# Fitting a nanobody around a methionine

A methionine sits on one helix of a helix-turn-helix protein from Bacteroidales, offering a flexible, greasy side chain amid charged and polar neighbors. The starting nanobody was modelled against this patch.

Target sequence: MTRIKEILKEKGMTVNQLADMLDISRQALSKQIQGKMLVETAQRIADALSVPMWQLFASPSDIQKADGSLVCPKCGTPLELKIKE

Starting nanobody: QVQLQESGGGLVQAGGSLRLSCAASGRISSNYLMGWYRQAPGKERELVATIFSDGSTNYADSVRGRFTIARDNAKNTVYLQMNSLNPEDTAVYYCNATSYSRRTGRGSEYWGQGTQVTVSS

Co-folded model of the target and the binder:
Amino acid sequence: MTRIKEILKEKGMTVNQLADMLDISRQALSKQIQGKMLVETAQRIADALSVPMWQLFASPSDIQKADGSLVCPKCGTPLELKIKE
Amino acid sequence: QVQLQESGGGLVQAGGSLRLSCAASGRISSNYLMGWYRQAPGKERELVATIFSDGSTNYADSVRGRFTIARDNAKNTVYLQMNSLNPEDTAVYYCNATSYSRRTGRGSEYWGQGTQVTVSS
Repeated sequence: MTRIKEILKEKGMTVNQLADMLDISRQALSKQIQGKMLVETAQRIADALSVPMWQLFASPSDIQKADGSLVCPKCGTPLELKIKE
Repeated sequence: QVQLQESGGGLVQAGGSLRLSCAASGRISSNYLMGWYRQAPGKERELVATIFSDGSTNYADSVRGRFTIARDNAKNTVYLQMNSLNPEDTAVYYCNATSYSRRTGRGSEYWGQGTQVTVSS
């Protein structure tokens, strides 16, 4: 899960208001913030909230490029998934 | 660039009222959230009230029913009417604006310098 709902609460903004800023439906926004998020989507949301993109996520695994590769939310450097035990 | 200028702070006795103003100079995009935060000595800054570009409002539980946020679009100014003030409302009050341009995809955030509100018992 992302930290977007916590940031919304801190800024006194609702999910509906964020969707309105982005000119998308609330349902579309809810789908965008579930699970892994594309870098381009994360950047738009971060811009609308006026926060650095890295604040949207607890983990790099929550964000990815369109080809499925992971990126560092702070710098955009590609990361590789490693197989866990 | 946008500058936010707060006014209306001061000293007031408990039970009294104050009205804070936040005038924005410059162009704010049509999609914005403006509001007030406050910070008392030794405490973290906390949300007080916000108003969204569609006119919808949000209030912290501690001020609901006593404070009212309102906007005058003609003057590009947001107001905070503070009634039934008590000493716990003593803080520096900061105006904030967050905006987003759908055309450019850019967001901006602006803070005022703060205005002191002191409520004496």

Positions are numbered sequentially along each chain, with no antibody scheme. All structures and binding effects here came from computation, not experiment.

The methionine was the target's M21. The binder approached it with all three CDR loops, while framework residues lay against the target's E10, K11 and G12. Each step made one change to the best design so far, called the reference.

## Step 1: F52D

With F52D, the complex was predicted to form far less readily. The binder's F52, in CDR2, had rested against the target's Q17, D20 and M21, and the aspartate variant had no reliable pose. The change probably both removed a useful nonpolar surface and brought a negative charge near D20. The starting design remained the reference.

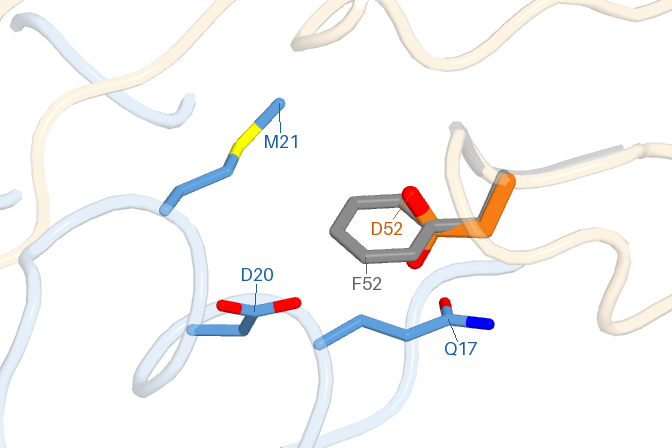
F52D laid onto the earlier pose near the target's Q17, D20 and M21, with the old side chain gray, the new one orange and target residues blue. Each close-up shows one of several predicted models, with close polar atoms joined by dashes; the text goes by what most predictions agree on, which may be fewer bonds.

## Step 2: N58W

My guess, from the modelling, was that N58W greatly weakened binding. The binder's N58, also in CDR2, had only grazed the target's G12. With tryptophan there, the complex could not be placed with confidence, perhaps because the large ring had no room beside that loop. The change was dropped.

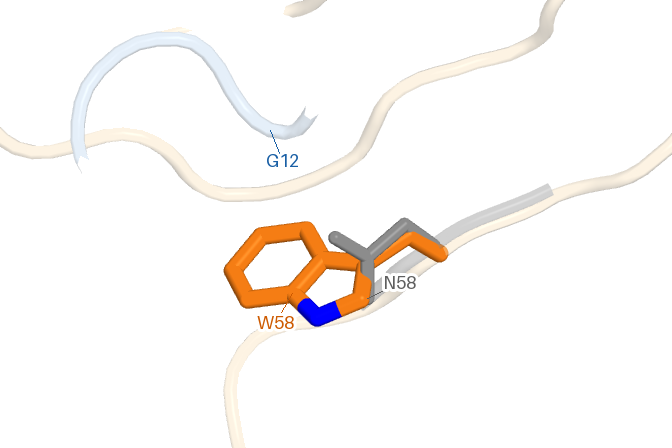
N58W laid onto the earlier pose, beside the target's G12.

## Step 3: T98L

T98L was predicted to be strongly favorable for binding. In CDR3, the binder's T98 had been just within reach of the target's K11, M21, A48, L49 and S50. Leucine packed against M21 and L49, suggesting that a longer, nonpolar side chain filled space that threonine had left open.

The surrounding contacts shifted too. The binder's Y32 settled on M21 as N31 and F52 came off it, and G107 gained a backbone hydrogen bond with the target's D47 as Y100 stopped packing there. This variant became the reference.

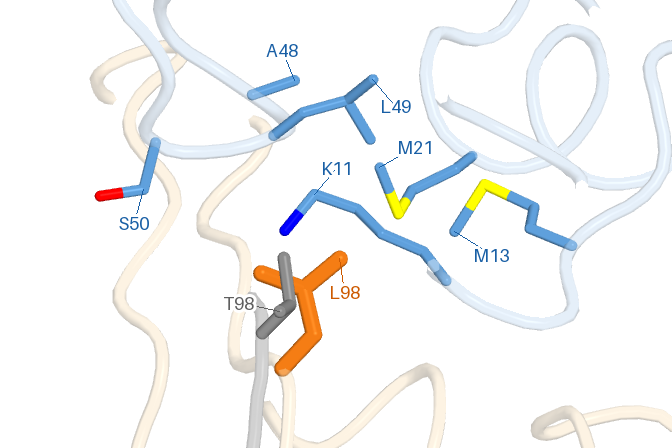
T98L with the target's K11, M13, M21, A48, L49 and S50.

## Step 4: R102K

Next came R102K, which neither raised nor lowered the predicted affinity appreciably. The binder's R102, in CDR3, had hydrogen-bonded to the backbone of the target's D20 and M21 and formed a salt bridge with D23. Lysine only brushed D20 and M21, and the binder's L98 slipped off M21. Those losses did not show in the outcome, so the arginine's contacts may have mattered less than they appeared to. R102 stayed.

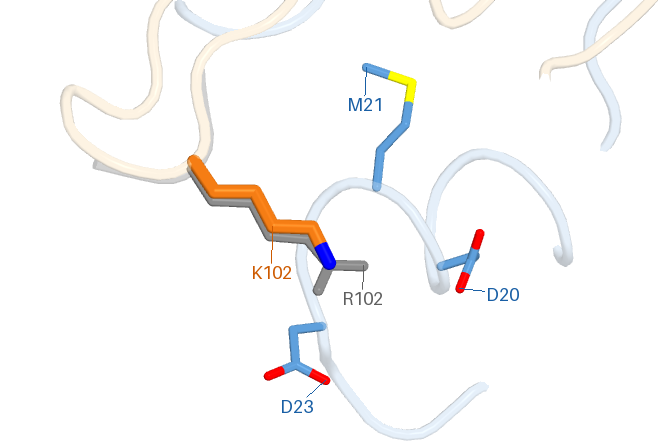
R102K with the target's D20, M21 and D23.

## Step 5: G105R

With G105R, the complex was expected to form about as readily as before. The binder's G105, in CDR3, had hovered near the target's R44, D47 and A48. Arginine put a positive charge close to R44, but a long side chain at the rim can plausibly let water soften such repulsion. The reference kept its glycine.

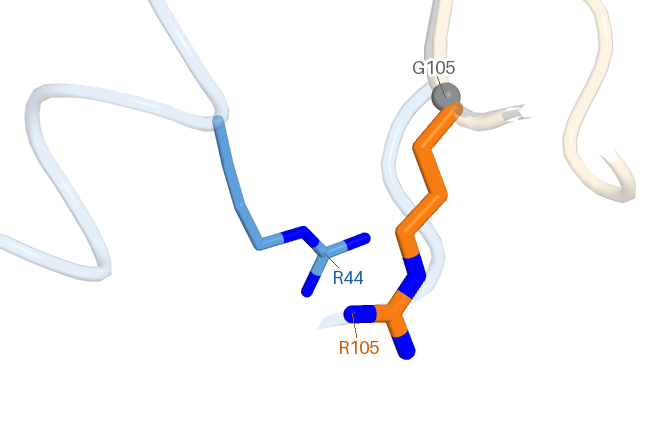
G105R beside the target's R44.

## Step 6: S108P

The calculations suggested that S108P sharply weakened binding. The binder's S108 had made only glancing contact with the target's S50, yet the proline variant yielded no trustworthy pose. Proline restricts the backbone and lacks an amide hydrogen, so it may have distorted CDR3 right beside G107's hydrogen bond. Serine was retained.

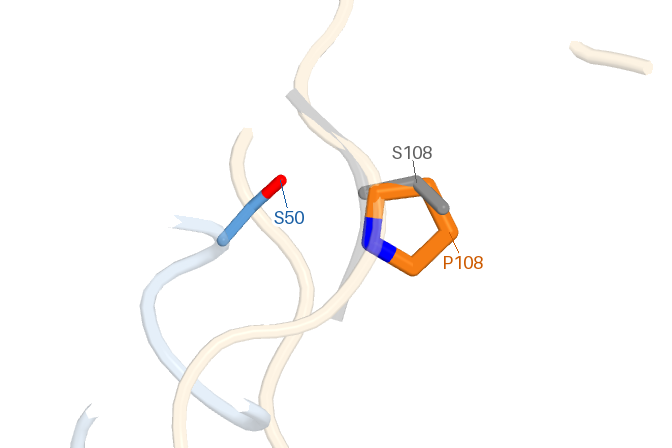
S108P laid onto the earlier pose, beside the target's S50.

## Step 7: Y100K

Y100K was computed to be highly unfavorable for binding. The binder's Y100, in CDR3, had covered the target's M21, L22 and A48, whereas lysine reached only M21. The binder's N31 and F52 returned to M21, but Y32 left it and R102 lost its hydrogen bonds to the target backbone. A slender, charged chain seemed a poor substitute for a broad ring on this nonpolar patch. The change was rejected.

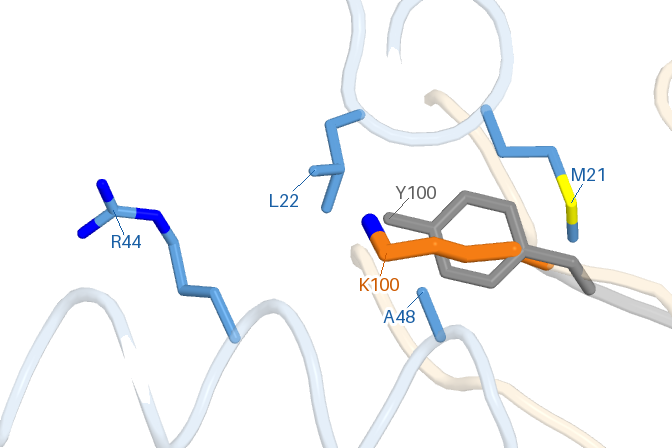
Y100K with the target's M21, L22, R44 and A48.

## Step 8: Y100F

For Y100F, the predicted affinity was about level with the reference. Phenylalanine preserved the packing on the target's M21, L22 and A48 and added D47, while the binder's F52 regained M21. The ring apparently did the work, with little need for the hydroxyl. Tyrosine stayed in place.

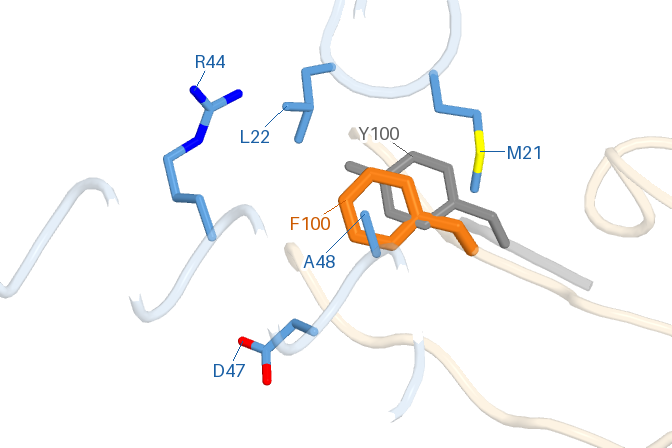
Y100F with the target's M21, L22, R44, D47 and A48.

## Step 9: T50D

When the binder took on T50D, its complex was predicted to form much less readily. The binder's T50, in CDR2, had nestled against the target's G12 and hydrogen-bonded to its backbone. No dependable pose emerged with aspartate. A carboxylate cannot donate a hydrogen bond as threonine can, and it is costly to bury, either of which could explain the result. T50 was kept.

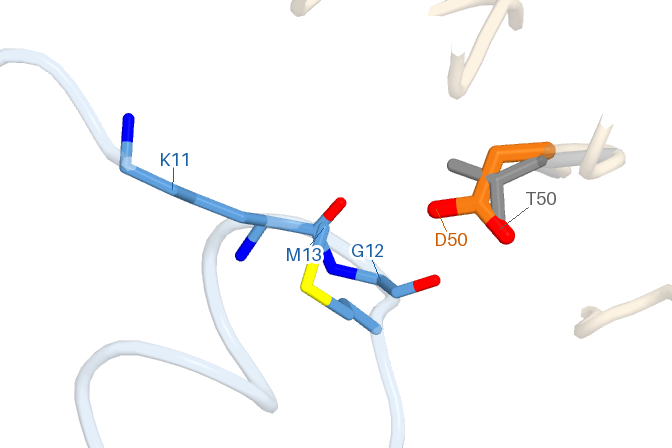
T50D laid onto the earlier pose, near the target's K11, G12 and M13.

## Step 10: E109W

My reading of the prediction was that E109W strengthened binding. The binder's E109, in CDR3, had formed a salt bridge with the target's K11. Tryptophan instead packed on K11 and L49 and hydrogen-bonded to the L49 backbone, although the binder's L98 gave up its own contact with L49.

Lysine has a long hydrocarbon stem, and covering it together with a leucine was probably worth more than an exposed charge pair. The reference now carried T98L/E109W.

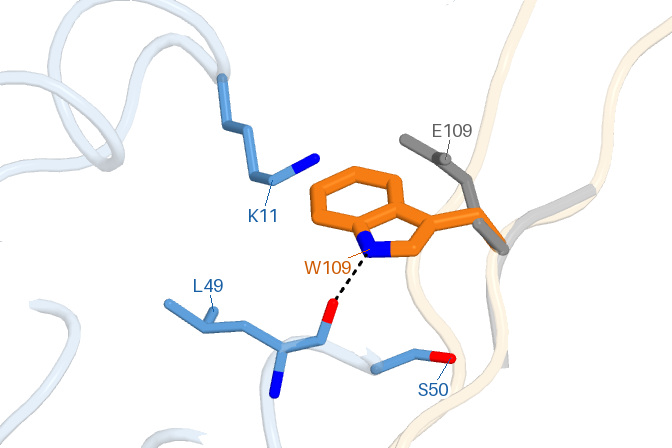
E109W with the target's K11, L49 and S50, the earlier binder laid onto the variant's pose.

## Step 11: Y100G

Y100G was modelled as very unfavorable for binding. Glycine removed the ring that had lain across the target's M21, L22 and A48, and the variant had no convincing pose. As with lysine, the likely problem was lost coverage of that patch, perhaps compounded here by a floppier CDR3. The reference was unchanged.

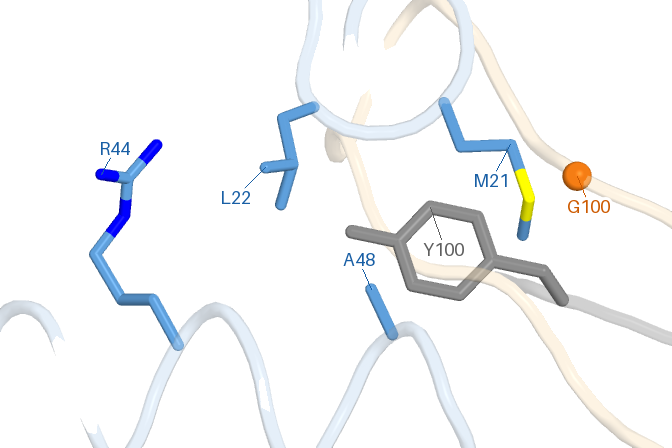
Y100G with the target's M21, L22, R44 and A48.

## Step 12: G107S

Then came G107S, which lowered the predicted affinity by a large margin. Serine kept the binder's backbone hydrogen bond with the target's D47, added hydrogen bonds to D47, A48 and S50, and packed on A48. Elsewhere, the binder's Y37, F52 and R102 gained contacts, while Y100 lost the target's L22.

This richer set of contacts did not explain the outcome. CDR3 may have needed a backbone shape that glycine adopts more easily, but that is speculation. G107 stayed.

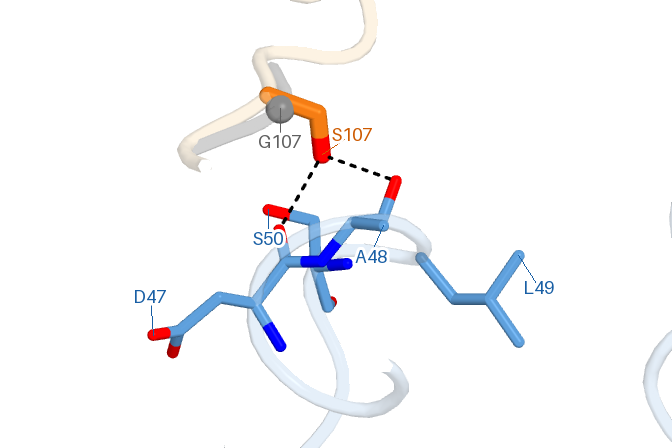
G107S with the target's D47, A48, L49 and S50.

## Step 13: Y100F

With Y100F made again, now alongside W109, the complex was expected to form about as readily as the reference. Phenylalanine lay on the target's M21, L22 and A48 just as tyrosine had, further suggesting that either ring would serve. The change was not carried forward.

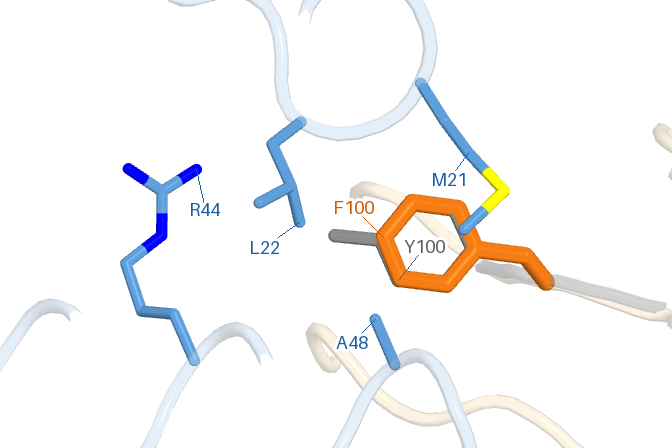
Y100F with the target's M21, L22, R44 and A48.

## Step 14: L98S

Going by the model, L98S weakened binding severely. The binder's L98 had been pressed against the target's M21, and the serine variant could not be positioned reliably. Serine, like the original threonine, is short and polar, and both fared much worse than leucine. That pointed to a need for nonpolar bulk here, and L98 remained.

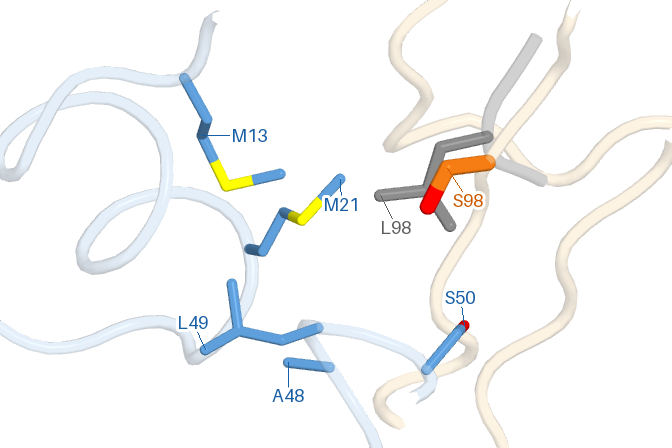
L98S with the target's M13, M21, A48, L49 and S50.

## Step 15: S56Y

S56Y was predicted to be unfavorable for binding. The binder's S56, in CDR2, had hydrogen-bonded to the target's Q17. Tyrosine merely skimmed Q17, and the binder's R102 stopped packing on the target's D23. The larger residue probably held its hydroxyl too far out to replace the bond. Serine was kept.

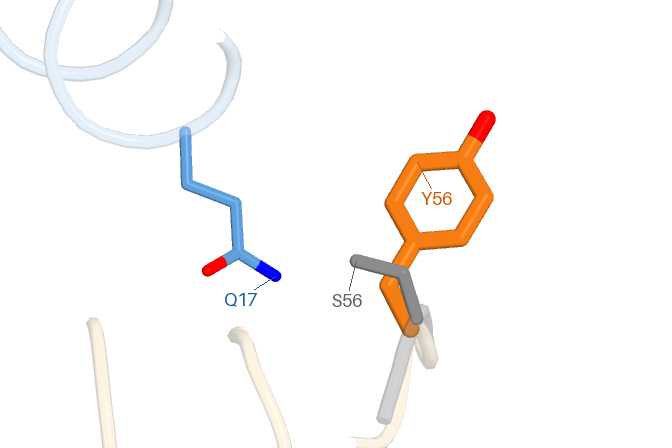
S56Y beside the target's Q17.

## Step 16: Y32F

With Y32F, the computed affinity was essentially unchanged. The binder's Y32, in CDR1, had leaned on the target's M21, and phenylalanine did the same. The hydroxyl seemed dispensable to this nonpolar contact. The reference kept Y32.

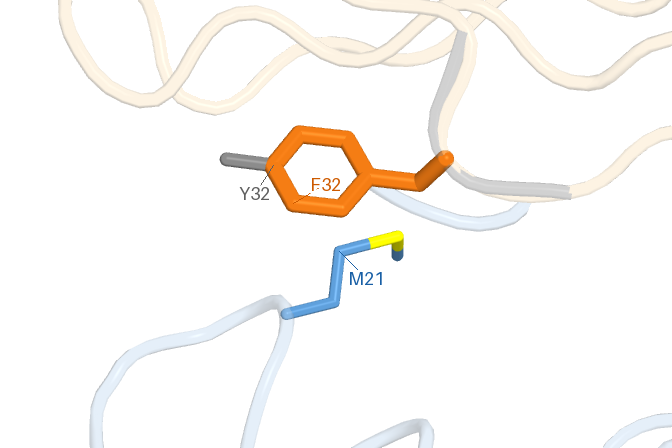
Y32F beside the target's M21.

## The resulting design

The best design overall carried T98L/E109W. It had a confidently modelled interface and was predicted to bind far better than the starting nanobody.

Final sequence: QVQLQESGGGLVQAGGSLRLSCAASGRISSNYLMGWYRQAPGKERELVATIFSDGSTNYADSVRGRFTIARDNAKNTVYLQMNSLNPEDTAVYYCNALSYSRRTGRGSWYWGQGTQVTVSS

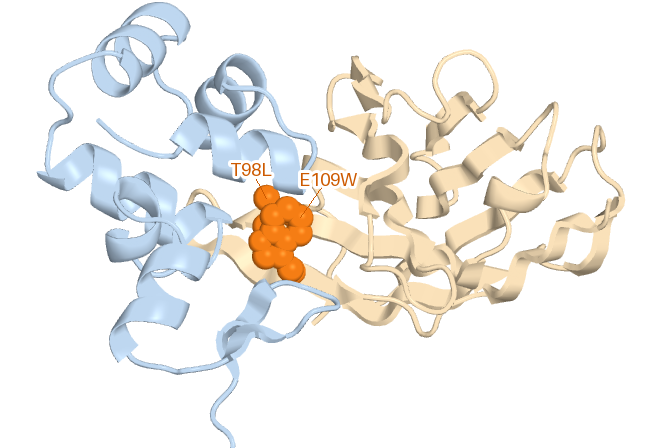
The whole final complex, with the target pale blue, the binder pale orange and the side chains that differ from the start as orange spheres.

## What this target wants

The predictions favored a nonpolar enclosure around the target's M21 and its neighbors L22, A48 and L49. On the binder, that meant leucine at 98, an aromatic ring at 100 and phenylalanine kept at 52. Tyrosine and phenylalanine served equally at 100 and at 32. At 109, tryptophan lying across the target's K11 and L49 was preferred to a salt bridge.

Around that core, they favored small hydroxyl side chains on the binder, with T50 bonding to the target's G12 backbone and S56 to Q17. In CDR3, glycine at 107 and serine at 108 were best left alone, while lysine at 102 and arginine at 105 were tolerated without gain.

The predictions argued against aspartate at binder positions 50 or 52, large rings at 56 or 58, short polar residues at 98, loss of the ring at 100 and proline at 108. They also warned against trusting extra hydrogen bonds alone, since serine at 107 added them and was still expected to bind far worse.